# An antibody Fv against a DUF2158 protein

A loop tryptophan near the N terminus marks this site on the target, a DUF2158 domain-containing protein from Alphaproteobacteria. All structures and outcomes here are computed predictions, untested by experiment.

Target sequence: MNETPWHMAYVEESKPDTYAPGAIVTLVTDGPDMAVIDHCAACNMVTVCWFDQNGYNEQVLPVEVLIDI

Starting Fv: VH: QVQLVQSGAEVKKPGSSVKVSCKASGGSVNFQYASWVRQAPGQGLEWMGWILIKYGLTNYAQKFQGRVIITADESSNTAYMELNSLKSEDTAVYYCAKLNLLYGTTRESSDTFFFNIWGQGTMVTVSS VL: DIVLTQTPLSLPVSLGDQASISCRSSQSLLDRKGDNSLHWYLQKPGQSPKLLIYKASNRASGVPDRFSGSGSGTDFTLKISRVEAEDLGVYFCSQSFQLRSITFGAGTKLELK

A model of the two together, with the target as the first chain:
Amino acid sequence: MNETPWHMAYVEESKPDTYAPGAIVTLVTDGPDMAVIDHCAACNMVTVCWFDQNGYNEQVLPVEVLIDI
Amino acid sequence: QVQLVQSGAEVKKPGSSVKVSCKASGGSVNFQYASWVRQAPGQGLEWMGWILIKYGLTNYAQKFQGRVIITADESSNTAYMELNSLKSEDTAVYYCAKLNLLYGTTRESSDTFFFNIWGQGTMVTVSS
Amino acid sequence: DIVLTQTPLSLPVSLGDQASISCRSSQSLLDRKGDNSLHWYLQKPGQSPKLLIYKASNRASGVPDRFSGSGSGTDFTLKISRVEAEDLGVYFCSQSFQLRSITFGAGTKLELK
């Protein structure tokens, strides 16, 4: 007997976890490494910050455009 | 069970363009990222680019930058890949794939991309 | 771009043999949380690729446990404990460590002697 669902193999969808303050994230496209200040799970928005040659930067971004790698 | 169904085979002349479609159907579809990968006859796999459908954000492999346009229609669960200025070297099977973002847990694992579900492939032949 | 070098390119086997396939990366695929962004796919003859292993060692749902992945950093291995006819085809490793420059190995063809 050799019935296997392998031809239908997959990994189940996952939901983003809440990023803790201090977590390091970047944009799924191209962008700087940023530190998480706050993650509003109810609104799916993350406040991030980073320093570069122009000084301190802070932005609020949708969680879907961020990745923690 | 989710399936990705691609448009039919195409024969094209050099210098023309091709647009291949990829429709997700069956089950509850979460087509967050769509990606395109090609395979020339007898050769390996080559990533072309992906799209984050909700925001229309794309990344293209450097080799295809300027020639490839990946788009999507969220309402129809369909992704598209357009390749311009075709050359004989572009003769290949073009696959769409659902690019899965597996989110990590808070402290112990990273977010990871991989190709979870693949379409049946679309043969594009470029010949004079 | 990260170059993935697979060896061997062709692996002739008899059914029931153990098979071992190597994937070597030009740079480390180990991230700061200890995960390796290296994945394995099987393309059976005349079919599209299918996911086998993600993050070096995790089997996708439904993949038989005769498949196992191991390795870290630059050196990765896929093993098949007892090759079956349905396992024949071309095995590709792929990295998503550079999510904006995803690459594949050249493939290893598992075929009957």
């Amino acid at each position: 007997m050799n019935e296997t669902p392998w031809h239908m193999a997959y990994v189940e969808e996952s939901k983003p976890d809440t990023y803790a303050p201090g977590a390091i994230v970047t944009l799924v496209t191209d962008g700087p490494d940023m530190a998480v200040i706050d993650h509003c799970a109810a609104c799916n928005m993350v406040t991030v910050c980073w320093f570069d040659q122009n000084g301190y930067n802070e932005q609020v971004l949708p969680v879907e455009v961020l990745i923690d790698i | 069970q989710v399936q990705l169904v691609q448009s039919g085979a195409e024969v094209k002349k050099p210098g023309s363009s091709v647009k291949v479609s990829c429709k997700a159907s069956g089950g509850s579809v979460n087509f967050q990222y769509a990606s395109w990968v090609r395979q020339a006859p007898g050769q390996g796999l080559e990533w072309m680019g992906w799209i984050l459908i909700k925001y229309g954000l794309t990344n293209y492999a450097q080799k295809f930058q300027g020639r490839v346009i990946i788009t999507a229609d969220e309402s129809s669960n369909t992704a598209y890949m357009e390749l311009n200025s075709l050359k004989s070297e572009d003769t290949a099977v073009y696959y769409c794939a659902k690019l899965n973002l597996l989110y990590g847990t808070t402290r112990e694992s990273s977010d990871t991309f991989f190709f979870n579900i693949w379409g049946q492939g679309t043969m594009v032949t470029v010949s004079s | 771009d990260i170059v993935l070098t697979q060896t061997p390119l062709s692996l002739p086997v008899s059914l029931g043999d153990q098979a071992s396939i190597s994937c070597r990366s030009s740079q480390s695929l180990l991230d700061r949380k200890g995960d390796n962004s290296l994945h394995w796919y099987l393309q059976k003859p005349g079919q599209s690729p299918k996911l086998l292993i993600y993050k070096a060692s995790n089997r996708a749902s439904g993949v038989p446990d005769r498949f196992s992945g191991s390795g870290s950093g630059t050196d990765f291995t896929l093993k098949i404990s007892r090759v079956e006819a349905e396992d024949l085809g071309v095995y590709f490793c792929s990295q998503s460590f550079q999510l904006r420059s995803i690459t594949f190995g050249a493939g290893t063809k598992l075929e009957l002697k």

Antibody residues are labelled HC (heavy chain) or LC (light chain) and numbered sequentially along each chain; unlabelled residues are the target's. Initially, Trp6 rests against the LC framework, HC CDR2 covers Pro62, Glu64 and Val65, and HC CDR3 reaches both the Tyr10–Tyr19 loop and the strand bearing Ile67. Each trial modifies the baseline, the best design so far.

## HC CDR3 and the surrounding loops

Q: In trial 1, what do HC Leu101→Arg and LC Arg32→Lys do?

A: Predicted affinity is higher, and both changes enter the baseline. HC Leu101 lay against Ile67, whereas arginine hydrogen-bonds to Tyr19 and the backbone of Glu64 and Leu66. A long hydrogen-bond donor plausibly suits these polar groups. However, LC Lys32 may contribute too, keeping a bond to the Ile69 backbone and adding packing there.

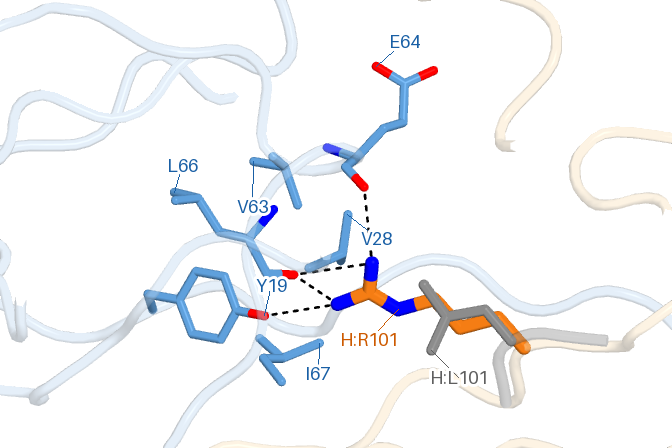
HC Leu101→Arg near Tyr19, Glu64, Leu66 and Ile67, with the old side chain gray, the new one orange and target residues blue. In every panel, a dashed line is a polar contact in that particular model; the text counts only contacts that most of the models share.

Q: Trial 2 combines HC Thr106→Ser, HC Thr112→Pro, LC Lys32→Arg and LC Leu99→Ile. What follows?

A: The set is predicted to be neutral, so the baseline stays. HC Ser106 loses threonine's bonds to Asp17 and Thr18, while LC Ile99 adds Ile67 to the existing Val28 contact. HC position 112 has no lasting contact either way. LC Arg32 meets Ile69 as lysine did, hinting that trial 1 owed more to HC Arg101.

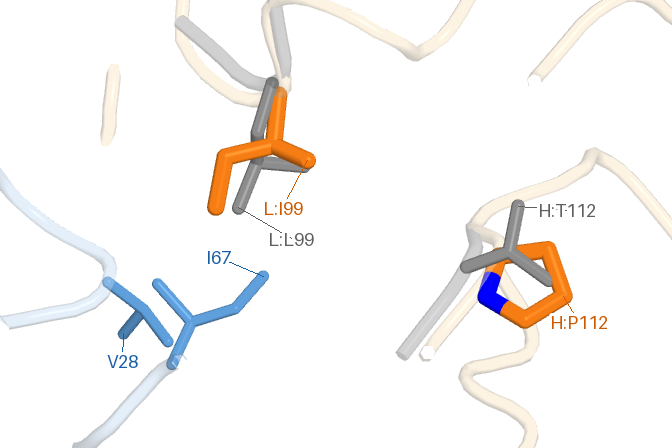
LC Leu99→Ile and HC Thr112→Pro, with Val28 and Ile67.

Q: How does trial 3 fare with HC Thr58→Ala, HC Asn59→Val, HC Asn100→Lys and HC Arg101→Trp?

A: It is predicted to bind far worse and is dropped. The variant cannot be placed reliably, so its contacts are unknown. Tryptophan cannot reproduce arginine's bonding pattern, and valine lacks the amide of HC Asn59, which bonded to the Val28 backbone. Either could matter, as could the other changes.

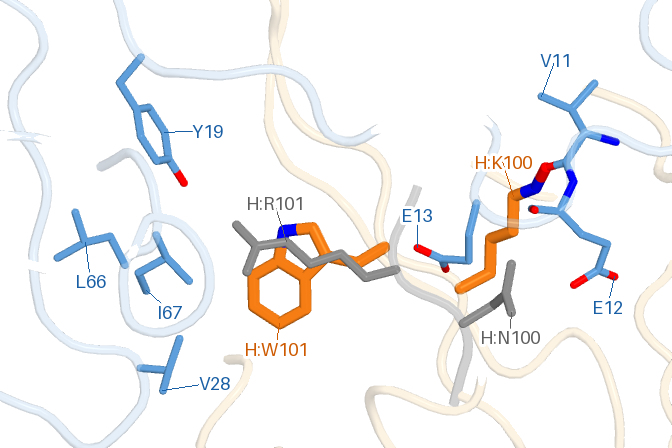
HC Arg101→Trp and HC Asn100→Lys, with Glu13, Tyr19 and Leu66.

Q: Trial 4 makes HC Tyr33→Trp, HC Leu102→Gly, HC Thr106→Ser and HC Phe114→Leu. What happens?

A: Predicted affinity is about the same, and nothing is kept. HC Trp33 in CDR1 settles against Val28, HC Gly102 gives up a glancing touch on Ser14, and HC Ser106 again loses threonine's bonds. Leucine still covers Val11, suggesting that HC position 114 need not be aromatic.

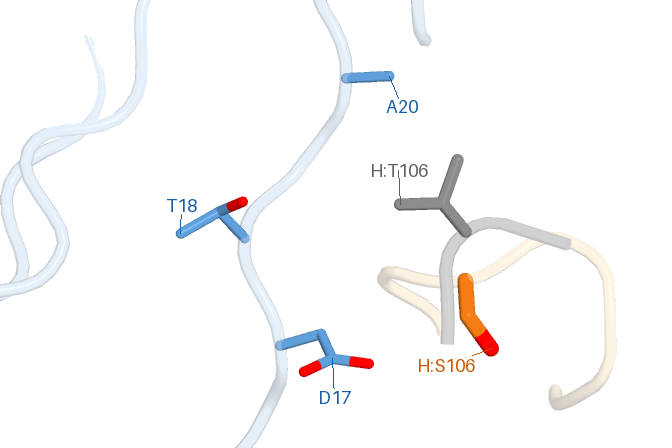
HC Thr106→Ser beside Asp17 and Thr18.

Q: What comes of HC Arg101→Met and HC Tyr103→Phe in trial 5?

A: The pair is predicted to be strongly deleterious and is discarded. No dependable bound arrangement emerges. Phenylalanine could in principle keep tyrosine's backbone bond to Ser14 and its contact with Lys15 and Pro16. Methionine lacks arginine's side-chain donors, making it the likelier cause.

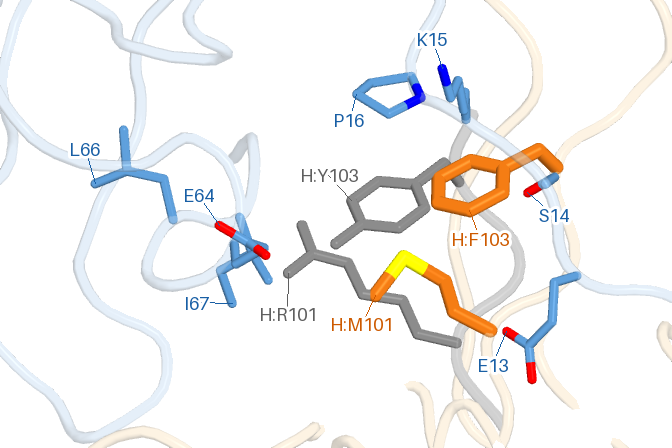
HC Arg101→Met and HC Tyr103→Phe, overlaid on the earlier design's pose, with Ser14, Pro16, Glu64 and Leu66.

## Around the Val28–Asp30 loop

Q: Trial 6 pairs HC Asn59→Asp with HC Thr106→Leu. How does it compare?

A: It is predicted to bind about as well, leaving the baseline in place. HC Asp59 lets go of Val28 and Thr29, while HC Leu106 exchanges bonds to Asp17 and Thr18 for packing against Tyr19. The new nonpolar contact may offset the losses.

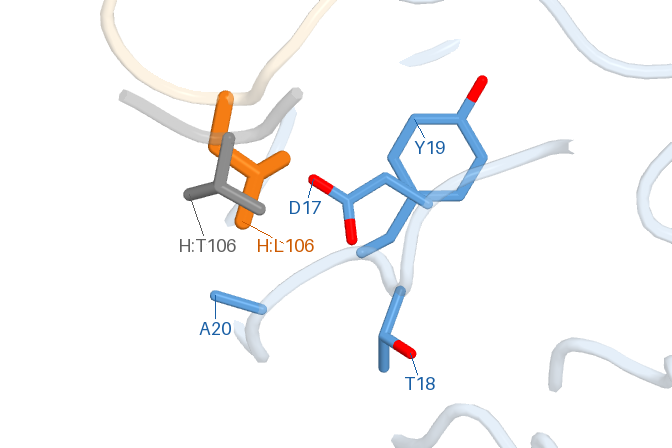
HC Thr106→Leu near Asp17, Thr18 and Tyr19.

Q: What is the effect of HC Asn59→Trp and LC Arg100→His in trial 7?

A: Together they are predicted to improve binding, and both are kept. Tryptophan gives up asparagine's bond to the Val28 backbone but extends across Thr29 and Asp30. Histidine retains arginine's Val28 bond and Asp30 contact, releasing Leu27 and Thr29. Flat rings may fit this loop well, though neither change is tested alone.

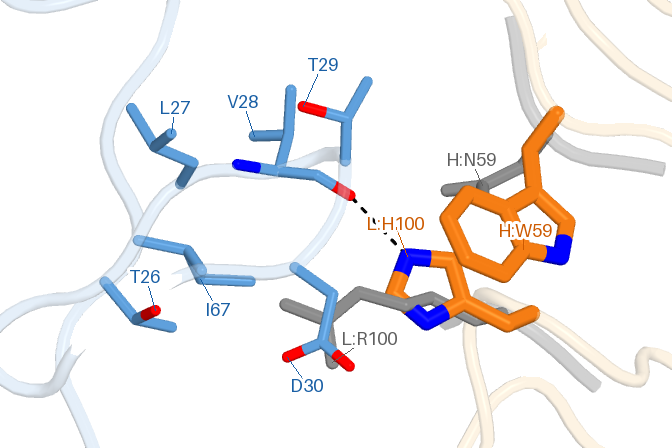
LC Arg100→His and HC Asn59→Trp around Val28, Thr29 and Asp30.

## The CDR3 loops and their neighbours

Q: Trial 8 brings HC Asn100→Gly, HC Arg107→Glu, LC Asp31→Ser and LC Gln98→Ser. What results?

A: This design is predicted to bind better and becomes the baseline. Glycine loses asparagine's bond to the Val11 backbone, and the other changed positions have no stable target contact. Next door, HC Arg101 shifts its backbone bond from Ser14 to Glu13 and regains its Tyr19 bond, while HC Tyr33 bonds to the Glu64 backbone. Glycine's flexibility may let the loop settle, but that is an inference.

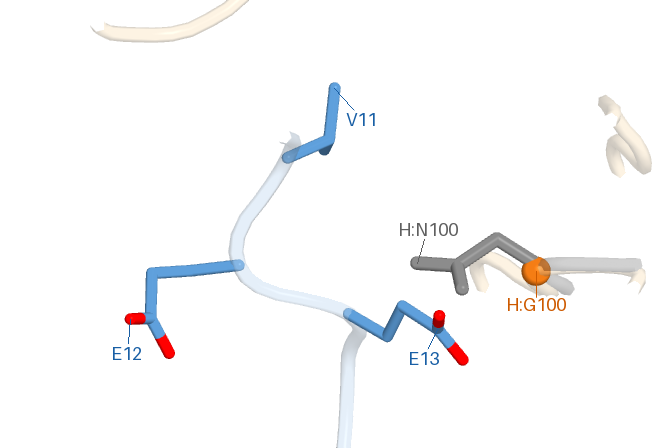
HC Asn100→Gly beside Val11, Glu12 and Glu13.

Q: What do LC Ser96→Thr and LC Leu99→Ile do in trial 9?

A: They are predicted to be neutral and are not adopted. LC position 96 stays out of contact, and isoleucine touches Val28 as the baseline's leucine does. Either aliphatic side chain seems adequate.

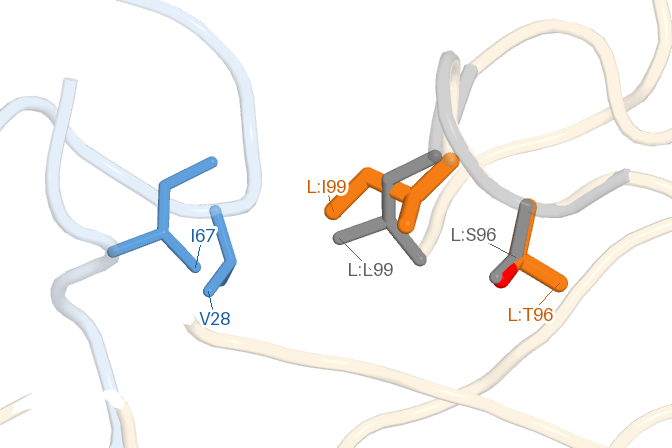
LC Leu99→Ile and LC Ser96→Thr, with Val28 and Ile67.

Q: Trial 10 tries HC Gly100→Ala, HC Arg101→Pro, HC Phe114→Thr and LC Ser61→Thr. How does it fare?

A: Predicted affinity is much lower, so the baseline stands. Proline, with neither a backbone NH nor a polar side chain, forfeits arginine's bonds to Glu13, Tyr19, Glu64 and Leu66. The smaller HC Thr114 loses Val11. These are the probable costs, since the other changed positions keep their contacts.

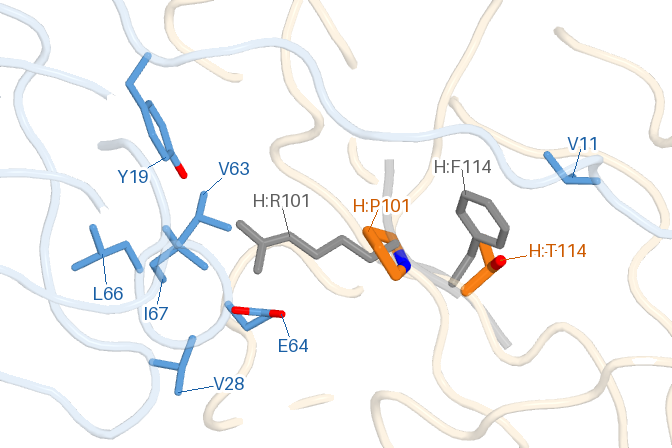
HC Arg101→Pro and HC Phe114→Thr, with Val11, Tyr19, Glu64 and Leu66.

Q: What follows from HC Gly100→His and LC His100→Lys in trial 11?

A: The pair is predicted to impair binding and is set aside. Lysine forms a salt bridge with Asp30, and HC His100 engages Val11 through Glu13. Yet the bonds that HC Arg101 and HC Tyr33 gained in trial 8 disappear. Bulk at HC position 100 may disturb more valuable contacts than it creates.

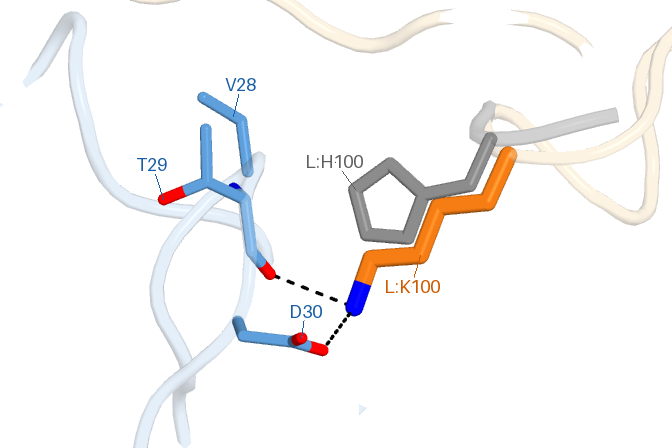
LC His100→Lys near Val28, Thr29 and Asp30.

Q: Trial 12 makes HC Asn116→Ala and LC Tyr54→Trp. What is the outcome?

A: The variant is predicted to bind much worse and is rejected. Alanine loses asparagine's bonds to Glu13 and the Val11 backbone, while the framework tryptophan preserves tyrosine's Val11 contact. The missing amide is the more evident explanation.

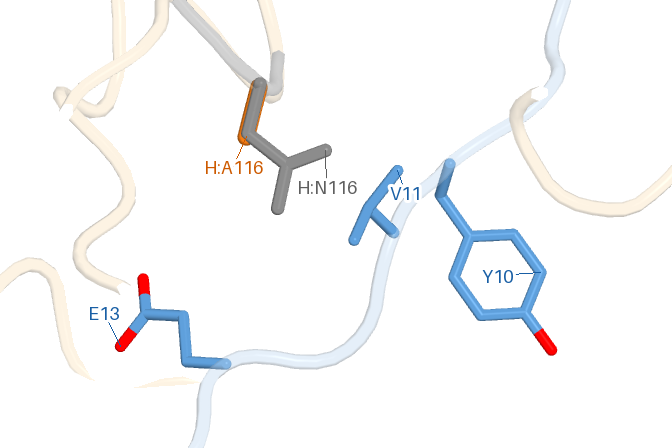
HC Asn116→Ala beside Tyr10, Val11 and Glu13.

## HC CDR2 and the Val63–Val65 helix

Q: How do HC Tyr55→Glu and HC Phe114→Tyr perform in trial 13?

A: They are predicted to impair binding severely, and neither is kept. HC Tyr55 covered Pro62, Glu64 and Val65 and hydrogen-bonded to Glu64. Glutamate keeps only the Pro62 packing and puts negative charge beside Glu64, probably causing repulsion. HC Tyr114 still meets Val11.

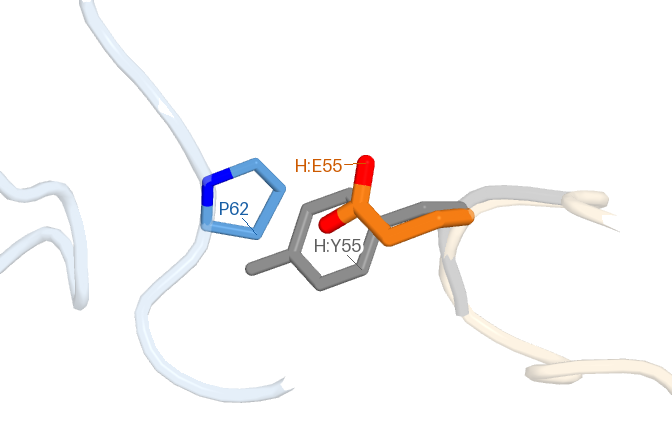
HC Tyr55→Glu near Pro62, with the old binder overlaid on the new pose.

Q: What about HC Tyr55→Asn with LC Leu99→Phe in trial 14?

A: Predicted affinity is far lower, and the baseline holds. Asparagine merely grazes Val65, while phenylalanine maintains the Val28 contact. Because asparagine is uncharged, the two trials together suggest that losing tyrosine is costly even without repulsion.

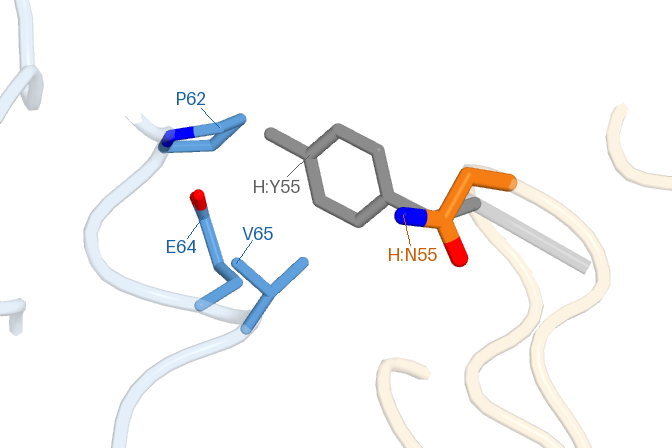
HC Tyr55→Asn beside Pro62, Glu64 and Val65.

## HC CDR3 at Glu13 and Asp68

Q: Trial 15 introduces HC Lys98→His and HC Asp111→Asn. What happens?

A: The combination is predicted to be deleterious and is dropped. Histidine replaces the Glu13 salt bridge with a hydrogen bond. Asparagine removes a like charge beside Asp68 and bonds to it, but the bonds involving backbone atoms there vanish. These losses may outweigh the electrostatic relief.

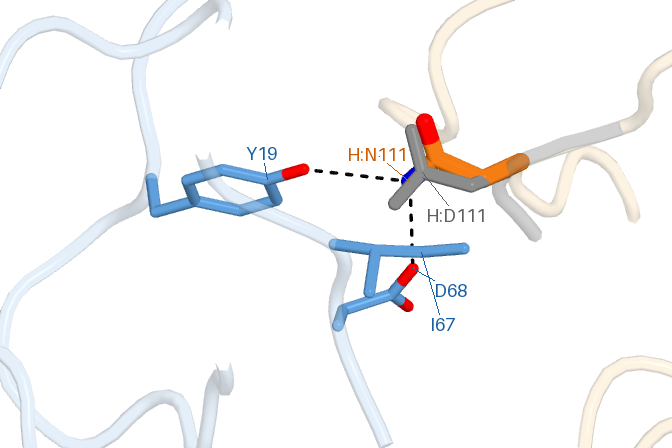
HC Asp111→Asn with Tyr19, Ile67 and Asp68.

Q: What do HC Trp59→Asn, HC Asn116→Asp, LC Asp35→Ile and LC His100→Lys do in trial 16?

A: Predicted affinity is much lower, and none is retained. HC Asp116 loses asparagine's bonds and sits near the negative Glu13, a plausible penalty. HC Asn59 trades ring packing for a bond to the Val28 backbone, and LC Ile35 makes no lasting contact. LC Lys100 again forms a salt bridge with Asp30, apparently without compensating.

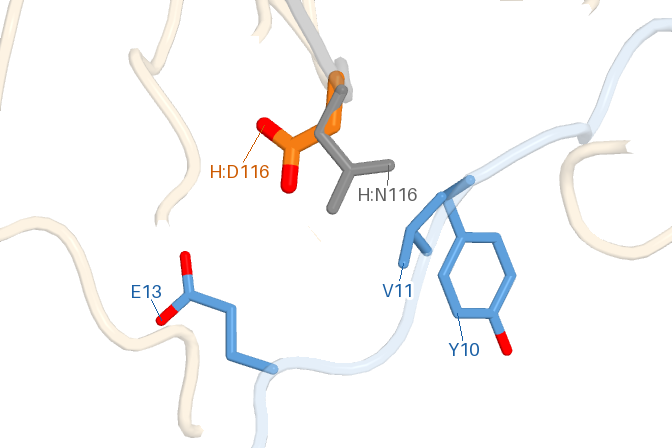
HC Asn116→Asp near Tyr10, Val11 and Glu13.

## The whole interface

The best design comes from trial 8 and carries the changes of trials 1, 7 and 8. It is predicted to bind far better than the start, with moderate confidence in the modelled interface.

Final Fv: VH: QVQLVQSGAEVKKPGSSVKVSCKASGGSVNFQYASWVRQAPGQGLEWMGWILIKYGLTWYAQKFQGRVIITADESSNTAYMELNSLKSEDTAVYYCAKLGRLYGTTEESSDTFFFNIWGQGTMVTVSS VL: DIVLTQTPLSLPVSLGDQASISCRSSQSLLSKKGDNSLHWYLQKPGQSPKLLIYKASNRASGVPDRFSGSGSGTDFTLKISRVEAEDLGVYFCSQSFSLHSITFGAGTKLELK

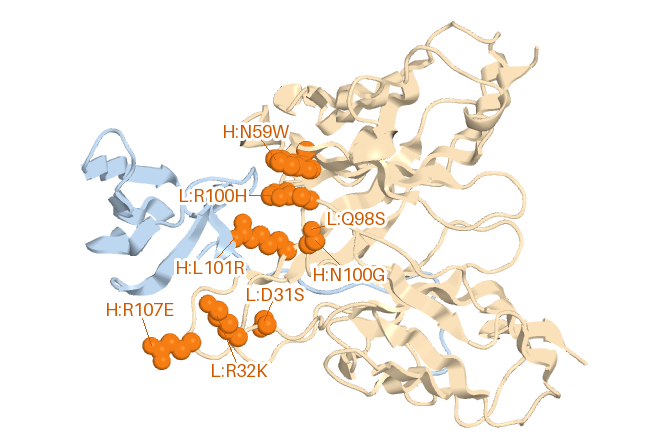
The final complex, with the target pale blue, the binder pale orange and side chains that differ from the start as orange spheres.

Since changes always came in groups, preferences at single positions are inferred. The predictions favor arginine at HC 101, bridging Tyr19 and the backbone of Glu64 and Leu66, with glycine just before it. They favor tyrosine at HC 55 over the short helix, and HC Lys98 and HC Asn116 as charged and polar partners for Glu13. Rings at HC 59 and LC 100 suit the Val28–Asp30 loop, and a sizeable hydrophobic residue at HC 114 suits Val11. HC 106 appears tolerant, while the LC framework around Trp6 remains untested.

The predictions argue against acidic residues facing Glu13 or Glu64, against shrinking HC Tyr55 or HC Asn116, and against new contacts that come at the expense of the hydrogen bonds of HC Arg101.